Designing a minibinder against an actinomycete YbaK-family domain

This site asks a binder to handle several kinds of chemistry at once. Much of it is loop, where serines and backbone groups lie among hydrophobic side chains and charged arginines, so a partner must cover nonpolar surface while replacing the water it strips from polar groups. The target is a YbaK/aminoacyl-tRNA synthetase-associated domain-containing protein from Actinomycetes. All structures and binding effects here are model predictions, not experimental findings.

Target sequence: MSTPAIEAAAAAGIPHEVVRHGPVSSVEEAARVQGVEVRDLVKTLVVRRAEGEYLFVLVPGDRSISWPKLRTLLGVNRLSMPDAATAKDATGYERGTITPFGSATAWPVIADERTRGRTISLGAGERGLGLRVAADAAIKALSGTFADVTD

Starting binder, 93 residues: SEALEILLEMIRNDPYILFEINESKEFNKAFDQVEKVLKKKLKLAKKGKASVDEIQNEVHNILKFYAKKMGLSSDEKLMKKRIKKLLEDYLSQ

Structure prediction before any mutation:
């Protein structure tokens, strides 16, 4: 079984593991079944910088985007988040499955600095499916950057 | 508004408030209820006609019911604290 995300990780030649799991009852269980810590369950959020301009922000599972830090980094006064339908149009992924790998458009990627040096789990385009990768390798393959963008 | 959209997504994506772990239909139903409360009550709060604590409690009760119904583990004290912070940040803008 494969998804655009899995194909993209493979095509990028980065070491990765695909983890499939059934229902879980907590975020701690979700981390355990994927072989990572909660902070390494990295959320892929779609942020709208301007009309038709998006970016991916990768956020540790126990943290939230700092909108002031992100606005300062990007040099903008306003940011927003698209709804699920708009996010799907921009990425090709349903809410809850979004990942920068294999996205319909290669939007810029910013990973929170705290993911640097860690093995993380990303969405993989399907519910119950995770992509476990070294963050440094993933961000390099995605031509992304690390920055302090969370609280 | 854009600020409200951000608040809703931060609530939706916080694993200690609400986390789309397993089932999207039940999750979406609970989240629709949260969205309705926030759309109504945040307008009132900006006019001084509803309190942060009132809104926090309504949101928490919806999510607590959802969590219990779906057999999800949650830390109620942490959930309430994180909801309150997001509401306060929204109202301070």
């Amino acid at each position: 079984m494969s998804t655009p995300a899995i194909e993209a990780a493979a095509a990028a030649g980065i070491p990765h593991e695909v983890v499939r799991h059934g229902p879980v009852s907590s975020v701690e269980e979700a981390a355990r079944v994927q072989g990572v810590e909660v902070r390494d369950l990295v959320k892929t959020l779609v942020v709208r910088r301007a009309e038709g301009e998006y970016l991916f922000v990768l956020v540790p599972g126990d943290r939230s985007i700092s909108w002031p830090k992100l606005r300062t980094l990007l040099g903008v006064n306003r940011l927003s988040m698209p709804d699920a339908a708009t996010a799907k149009d921009a990425t090709g992924y349903e809410r809850g499955t979004i990942t920068p790998f294999g996205s319909a458009t290669a939007w810029p990627v910013i990973a929170d600095e705290r993911t640097r040096g860690r093995t993380i789990s990303l969405g993989a385009g399907e519910r119950g499916l995770g992509l476990r990768v070294a963050a440094d390798a993933a961000i390099k393959a995605l031509s992304g950057t690390f920055a302090d963008v969370t609280d | 508004s854009e600020a409200l959209e951000i608040l809703l997504e931060m609530i939706r994506n916080d694993p200690y408030i609400l986390f789309e772990i397993n089932e999207s239909k039940e999750f979406n139903k609970a989240f629709d209820q949260v969205e309705k409360v926030l759309k109504k009550k945040l307008k009132l709060a900006k006019k001084g006609k509803a309190s942060v604590d009132e809104i926090q409690n309504e949101v928490h009760n919806i999510l607590k019911f959802y969590a219990k119904k779906m057999g999800l583990s949650s830390d109620e004290k942490l959930m309430k604290k994180r909801i309150k912070k997001l509401l306060e940040d929204y109202l301070s803008q």

The binder initially meets the target through helix 1, the loop that follows it, and a second loop around L72 and S73. Each mutant is built on the incumbent, the best design so far, and compared with it. Residues belong to the binder unless marked as the target's.

The S24N/G71A/R82E mutant, modelled with the target, is seemingly a much weaker binder. Loop residues S24 and G71 only graze target R127 and S25 respectively, and R82 in helix 4 lies at the edge of target D62 and S64. The mutant has no reliable pose. Reversing a charge near an aspartate could be costly, but the three mutations cannot be separated.

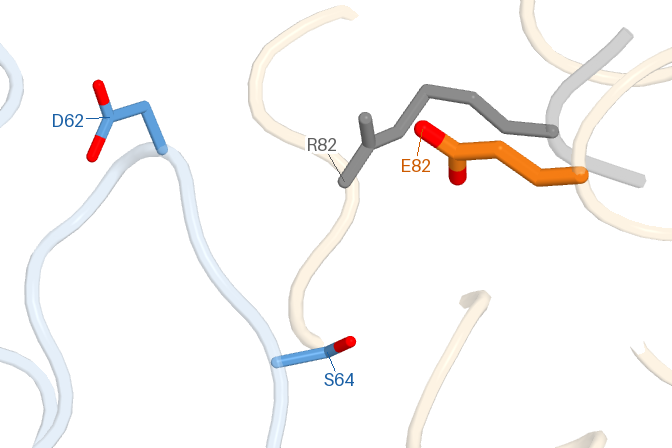
R82E beside target D62 and S64, with the old side chain gray, the new one orange and target residues blue. Only one of the repeated predictions is pictured each time, with dashes for its possible hydrogen bonds; the text counts only contacts that most of the models share.

Under E20P, interaction with the target is predicted to be disfavoured. E20, in the loop after helix 1, forms a salt bridge with target R127. Proline removes the charge and restricts the backbone, and either change may explain why no dependable pose emerges.

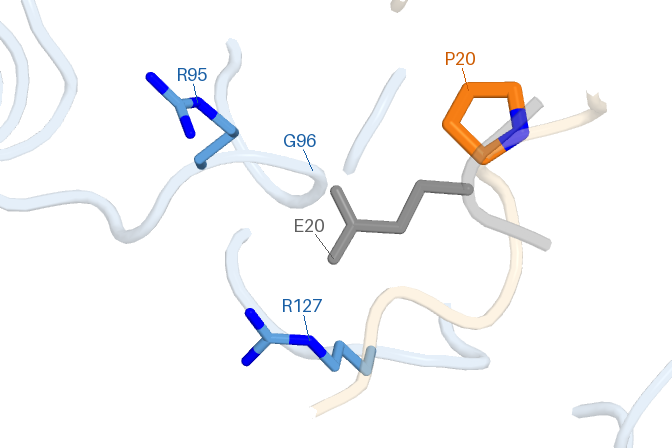
E20P near target R95, G96 and R127.

The modelled complex bearing D14N is likely far looser than the incumbent's. D14, early in the same loop, only brushes target S64, and the mutant cannot be placed with confidence. So faint a contact does not explain the loss, though the carboxylate might help shape the loop.

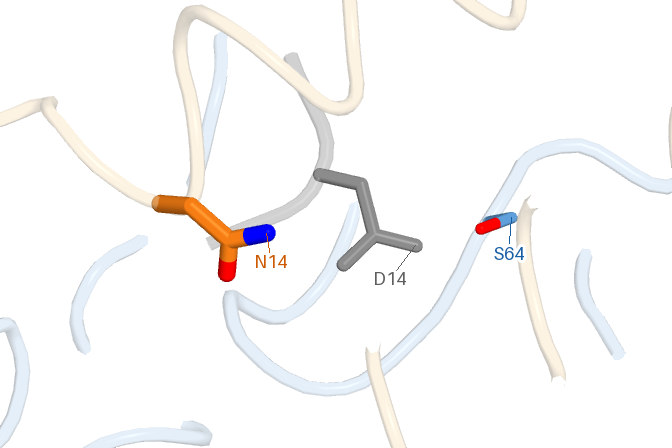
D14N near target S64, with the mutant laid onto the earlier design's pose.

When introduced into this binder, I6N/H60F/L78E greatly improves predicted binding, and this mutant becomes the incumbent. I6 in helix 1 rests against target W67, S80 and M81. Asparagine still packs against the first two and adds hydrogen bonds to the backbone of target L79 and M81, suggesting that a small amide suits this exposed main chain. Positions 60 in helix 3 and 78 in helix 4 have no lasting target contact before or after, though effects on the fold could share the credit. Elsewhere, P15 reaches target K43, Y16 reaches target V38, and R82 bonds to the backbone of target D62.

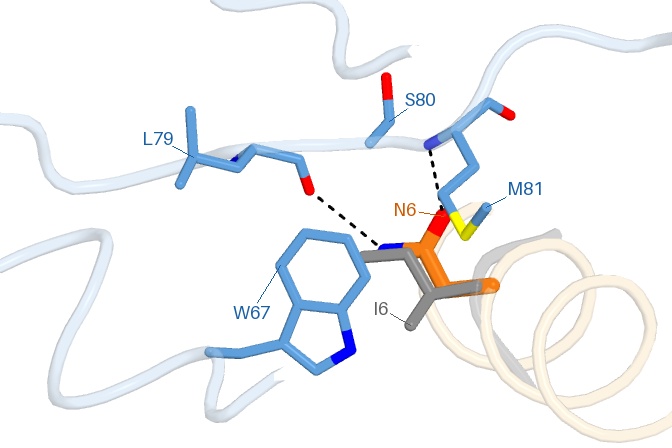
I6N among target W67, L79, S80 and M81.

In the model, F19H/G71Y/L72R appears to be a much weaker binder. The loop residue F19 lies against target V24, S26, V27 and A30, whereas the more polar histidine keeps only S26. Y71 finds no steady partner, and position 72 trades packing on target S25 for a salt bridge with target E28. That brings D75 near the same acid, while S73 loses its backbone bond to target S25 and P15 and Y16 also lose packing. The new charge pair apparently cannot offset these losses.

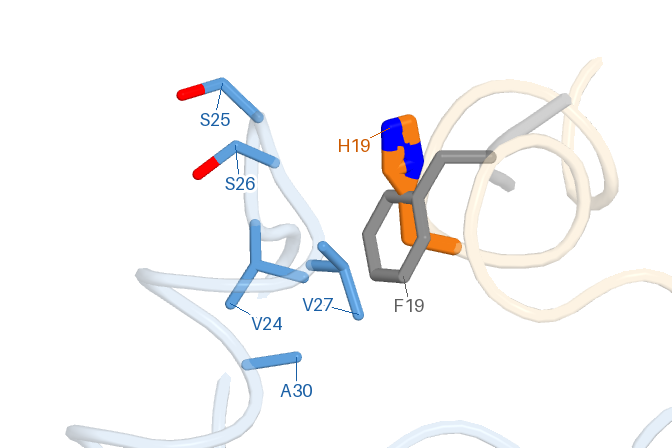
F19H against target V24, S25, S26, V27 and A30.

With N6Q/N22D, the interaction is expected to be less favourable. Glutamine at position 6 touches only target W67 and lacks asparagine's backbone hydrogen bonds, perhaps because the extra methylene misplaces the amide. In the loop, D22 turns a glancing contact with target R127 into a salt bridge, but E2 loses its bridge to target R78. Neither mutation is tested alone.

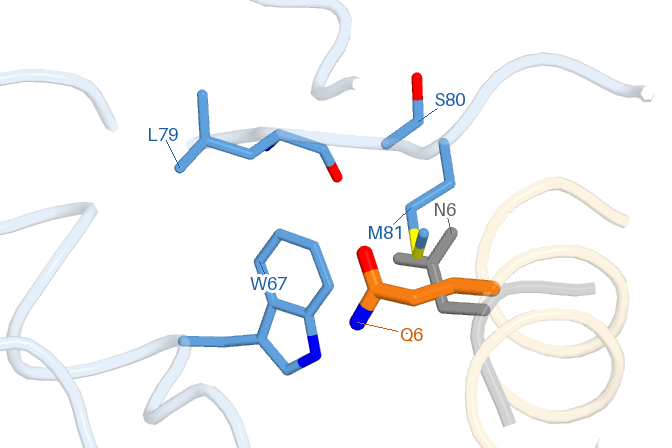
N6Q among target W67, L79, S80 and M81.

The complex with N6Q/L72M/K85V is predicted to be far looser, and no trustworthy pose is found. The mutations put at risk N6's backbone hydrogen bonds, L72's packing on target S25, and a salt bridge from K85 in helix 4 to target D151. Valine cannot supply that charge pair, but the blame may be shared.

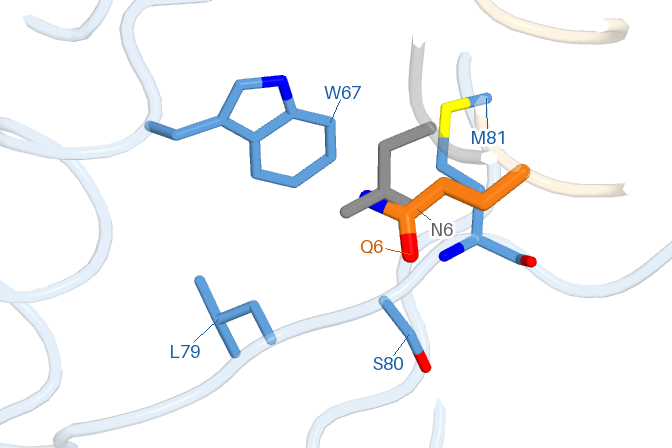
N6Q, from the triple mutant, beside target W67, L79, S80 and M81.

Introducing P15M/Y16R severely impairs computed binding. In the incumbent's loop, P15 sits against target V27 and K43, and Y16 against target V27, V38 and D62. The mutant's placement is uncertain. Replacing two rings with long, flexible side chains may loosen the loop and spoil its fit.

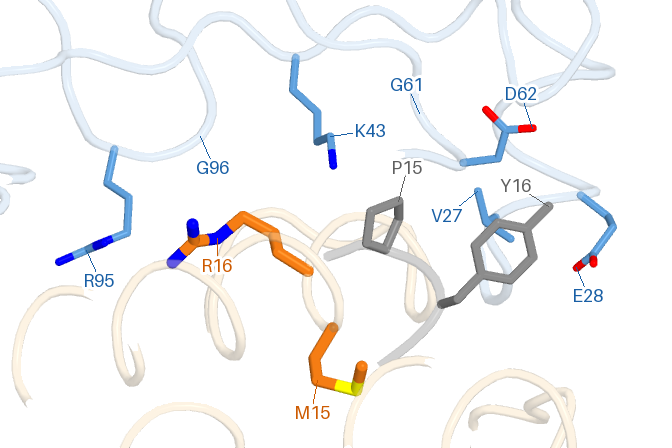
Y16R and P15M laid onto the earlier design's pose, near target V27, E28, K43, G61, D62, R95 and G96.

R12M/E23R/S73G is seemingly a much weaker binder when modelled, and lacks a convincing pose. R12 in helix 1 packs against target R95 despite their like charges, the loop residue E23 pairs with target R127, and S73 bonds backbone to backbone with target S25. Methionine would remove one repulsion, but arginine at position 23 would turn an attraction into another, a plausible contributor to the loss.

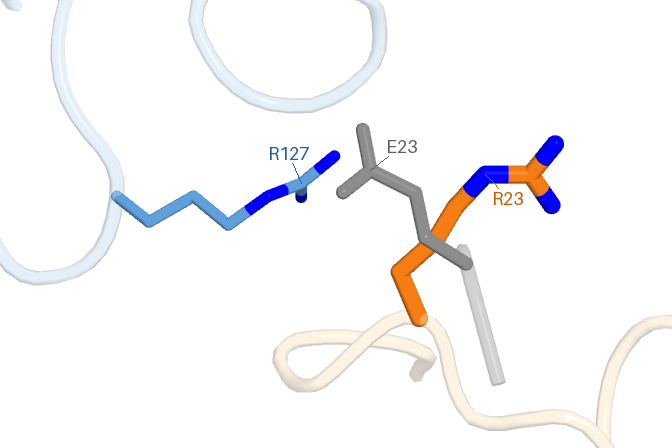
E23R near target R127, with the mutant laid onto the earlier design's pose.

Under F19Q/E88K, the predicted interaction is strongly disfavoured. Glutamine only skims target V27 and A30, where phenylalanine covered a broader, largely nonpolar patch. Position 88 in helix 4 has no steady target contact in either form, yet nearby R82 and K85 lose their links to target D62 and D151. As with histidine, a polar replacement for F19 seems a poor match, although E88K may contribute.

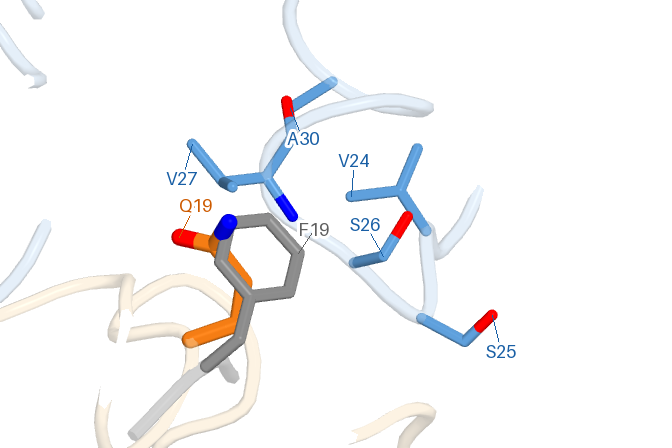
F19Q against target V24, S25, S26, V27 and A30.

The modelled complex bearing Y16G/D75N is likely tighter, so both mutations pass into the new incumbent. Tyrosine's packing on target V27, V38 and D62 gives way to hydrogen bonds from glycine's backbone to the backbone of target R63 and to target S64. Having no side chain may let the loop approach more closely. Position 75, in the second loop, makes no lasting contact either way, and its share is unknown.

The pose also shifts. E9 now meets target D83, and M10 and N13 meet target M81, while E2 leaves target R78 and S80, and N6 gives up its bond to target L79.

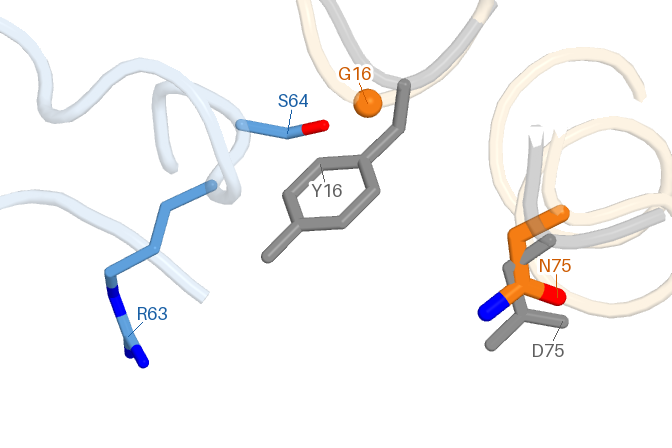
Y16G/D75N with target R63 and S64, showing the old binder laid onto the new pose.

When added to this design, F19L/L72E is predicted to impair binding sharply. In the shifted pose, F19 rests on target V27, L41, K43 and G61, but leucine retains only V27. D14 and G16 lose contacts with target S64, and R82 loses a salt bridge to target D151. Position 72 merely grazes target S25 as either residue. Hydrophobicity alone seems insufficient at position 19, though L72E could also matter.

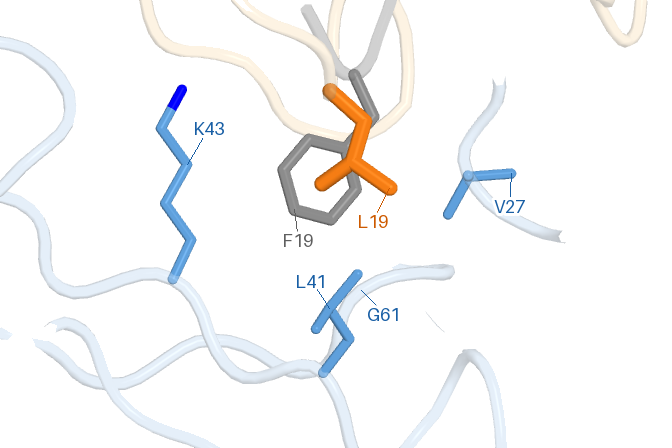
F19L against target V27, L41, K43 and G61.

The E23Y mutant looks like a much weaker binder in the model. E23 now lies against target R95 and R127, whereas tyrosine keeps only R127, and D14's packing on target S64 also goes. A neutral ring presumably suits these two arginines less well than a carboxylate does.

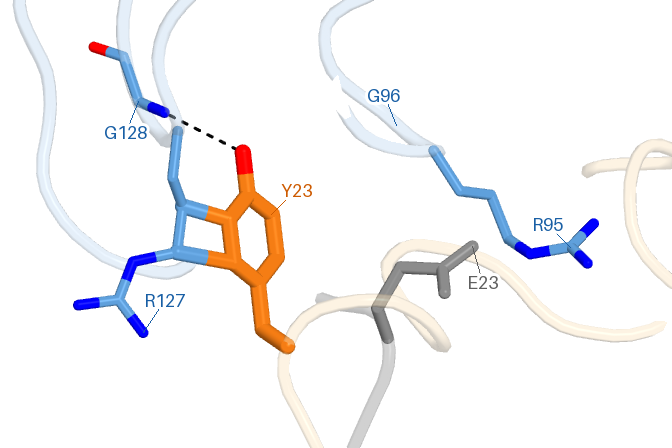
E23Y near target R95, G96, R127 and G128.

With D14E, the computed interaction is strongly disfavoured. D14 both hydrogen-bonds to and packs against target S64. Glutamate keeps the bond but not the packing, G16 loses its own bond to that serine, and I21 comes away from target V24 and S26. Together with D14N, this suggests that the loop needs both aspartate's charge and its short reach.

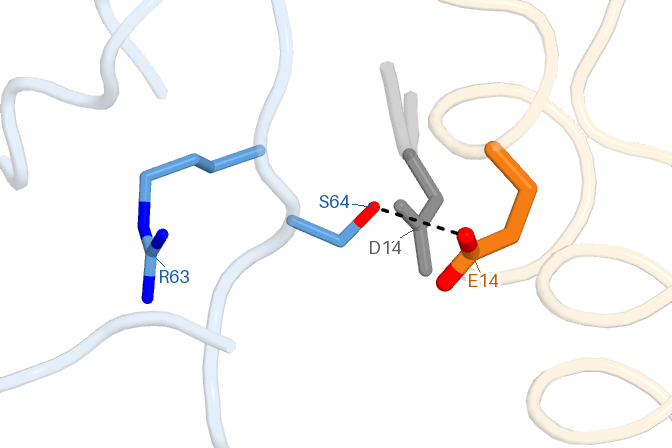
D14E beside target R63 and S64.

The complex carrying G16T/E23Y is expected to be far looser, and its pose is unresolved. Threonine adds a branched side chain where glycine's backbone meets target R63 and S64, which could crowd the loop. However, E23Y alone already causes a large predicted loss, so threonine's effect remains unclear.

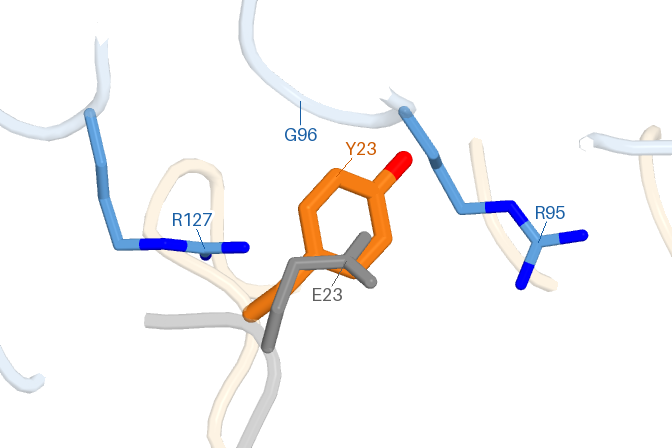
E23Y, from the double mutant, near target R95, G96 and R127.

Introducing R82Q improves predicted binding, and the mutant becomes the incumbent. Like arginine, glutamine packs against target S64 and hydrogen-bonds to the backbone of target I65. It gives up arginine's hydrogen bond to target S64 and salt bridge to target D151, and G16's bond to that serine also goes. Meanwhile P15 gains target V59, and E23 forms a salt bridge with target R127. A shorter, neutral donor may let the loop settle better, although the local contacts do not explain the gain.

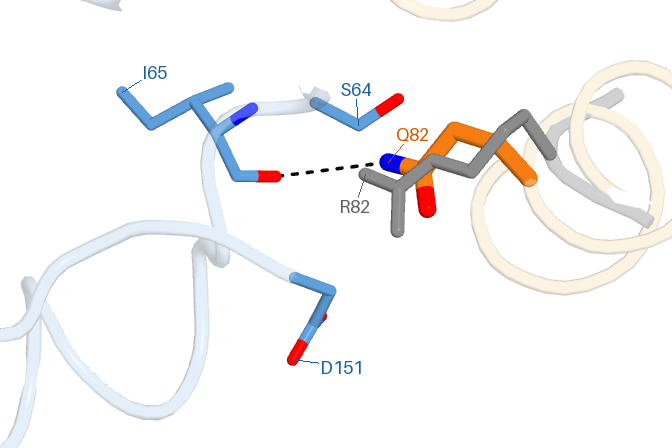
R82Q among target S64, I65 and D151.

Modelled with the target, N6F is seemingly a much weaker binder, with no credible pose. N6 packs on target S80 and hydrogen-bonds to the backbone of target M81. A phenyl ring cannot make that bond and may be too bulky, consistent with the less favourable designs carrying isoleucine or glutamine here.

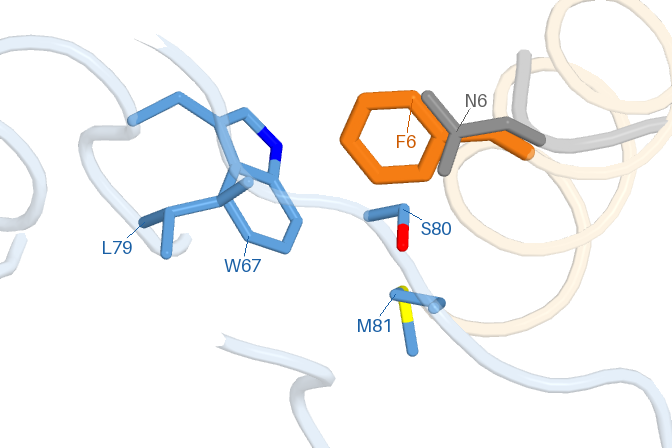
N6F among target W67, L79, S80 and M81.

The best design overall carries I6N/Y16G/H60F/D75N/L78E/R82Q. It is predicted to bind far better than the starting binder, and its modelled interface is confident.

Final binder: SEALENLLEMIRNDPGILFEINESKEFNKAFDQVEKVLKKKLKLAKKGKASVDEIQNEVFNILKFYAKKMGLSSNEKEMKKQIKKLLEDYLSQ

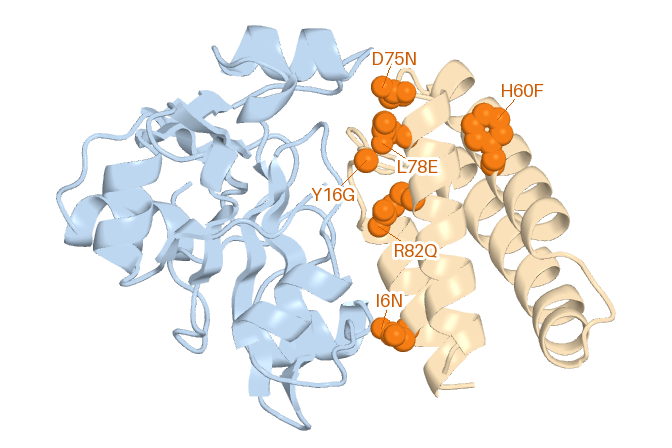
The whole final complex, with the target pale blue, the binder pale orange and side chains that differ from the start as orange spheres.

The predictions favour a binder that matches this target's exposed backbone with compact polar groups: asparagine at position 6 for target M81, glycine at 16 for target R63, and glutamine at 82 for target I65. The loop after helix 1 carries much of the interface. There the models prefer aspartate at 14 beside target S64, phenylalanine at 19 on target V27, L41 and G61, and an acid at 23 facing target R127. P15, I21 and M10 supply further nonpolar packing, while E9, K85 and D89 pair with target R95, D151 and R71 respectively, though none of these is tested alone.

The predictions argue against longer or bulkier side chains at position 6, even conservative changes at 14, smaller or polar residues at 19, proline at 20, and aromatic or basic residues at 23. The evidence at 19 comes only from combined mutations. An added salt bridge does not guarantee better predicted binding, especially when backbone hydrogen bonds or packing are lost along with it.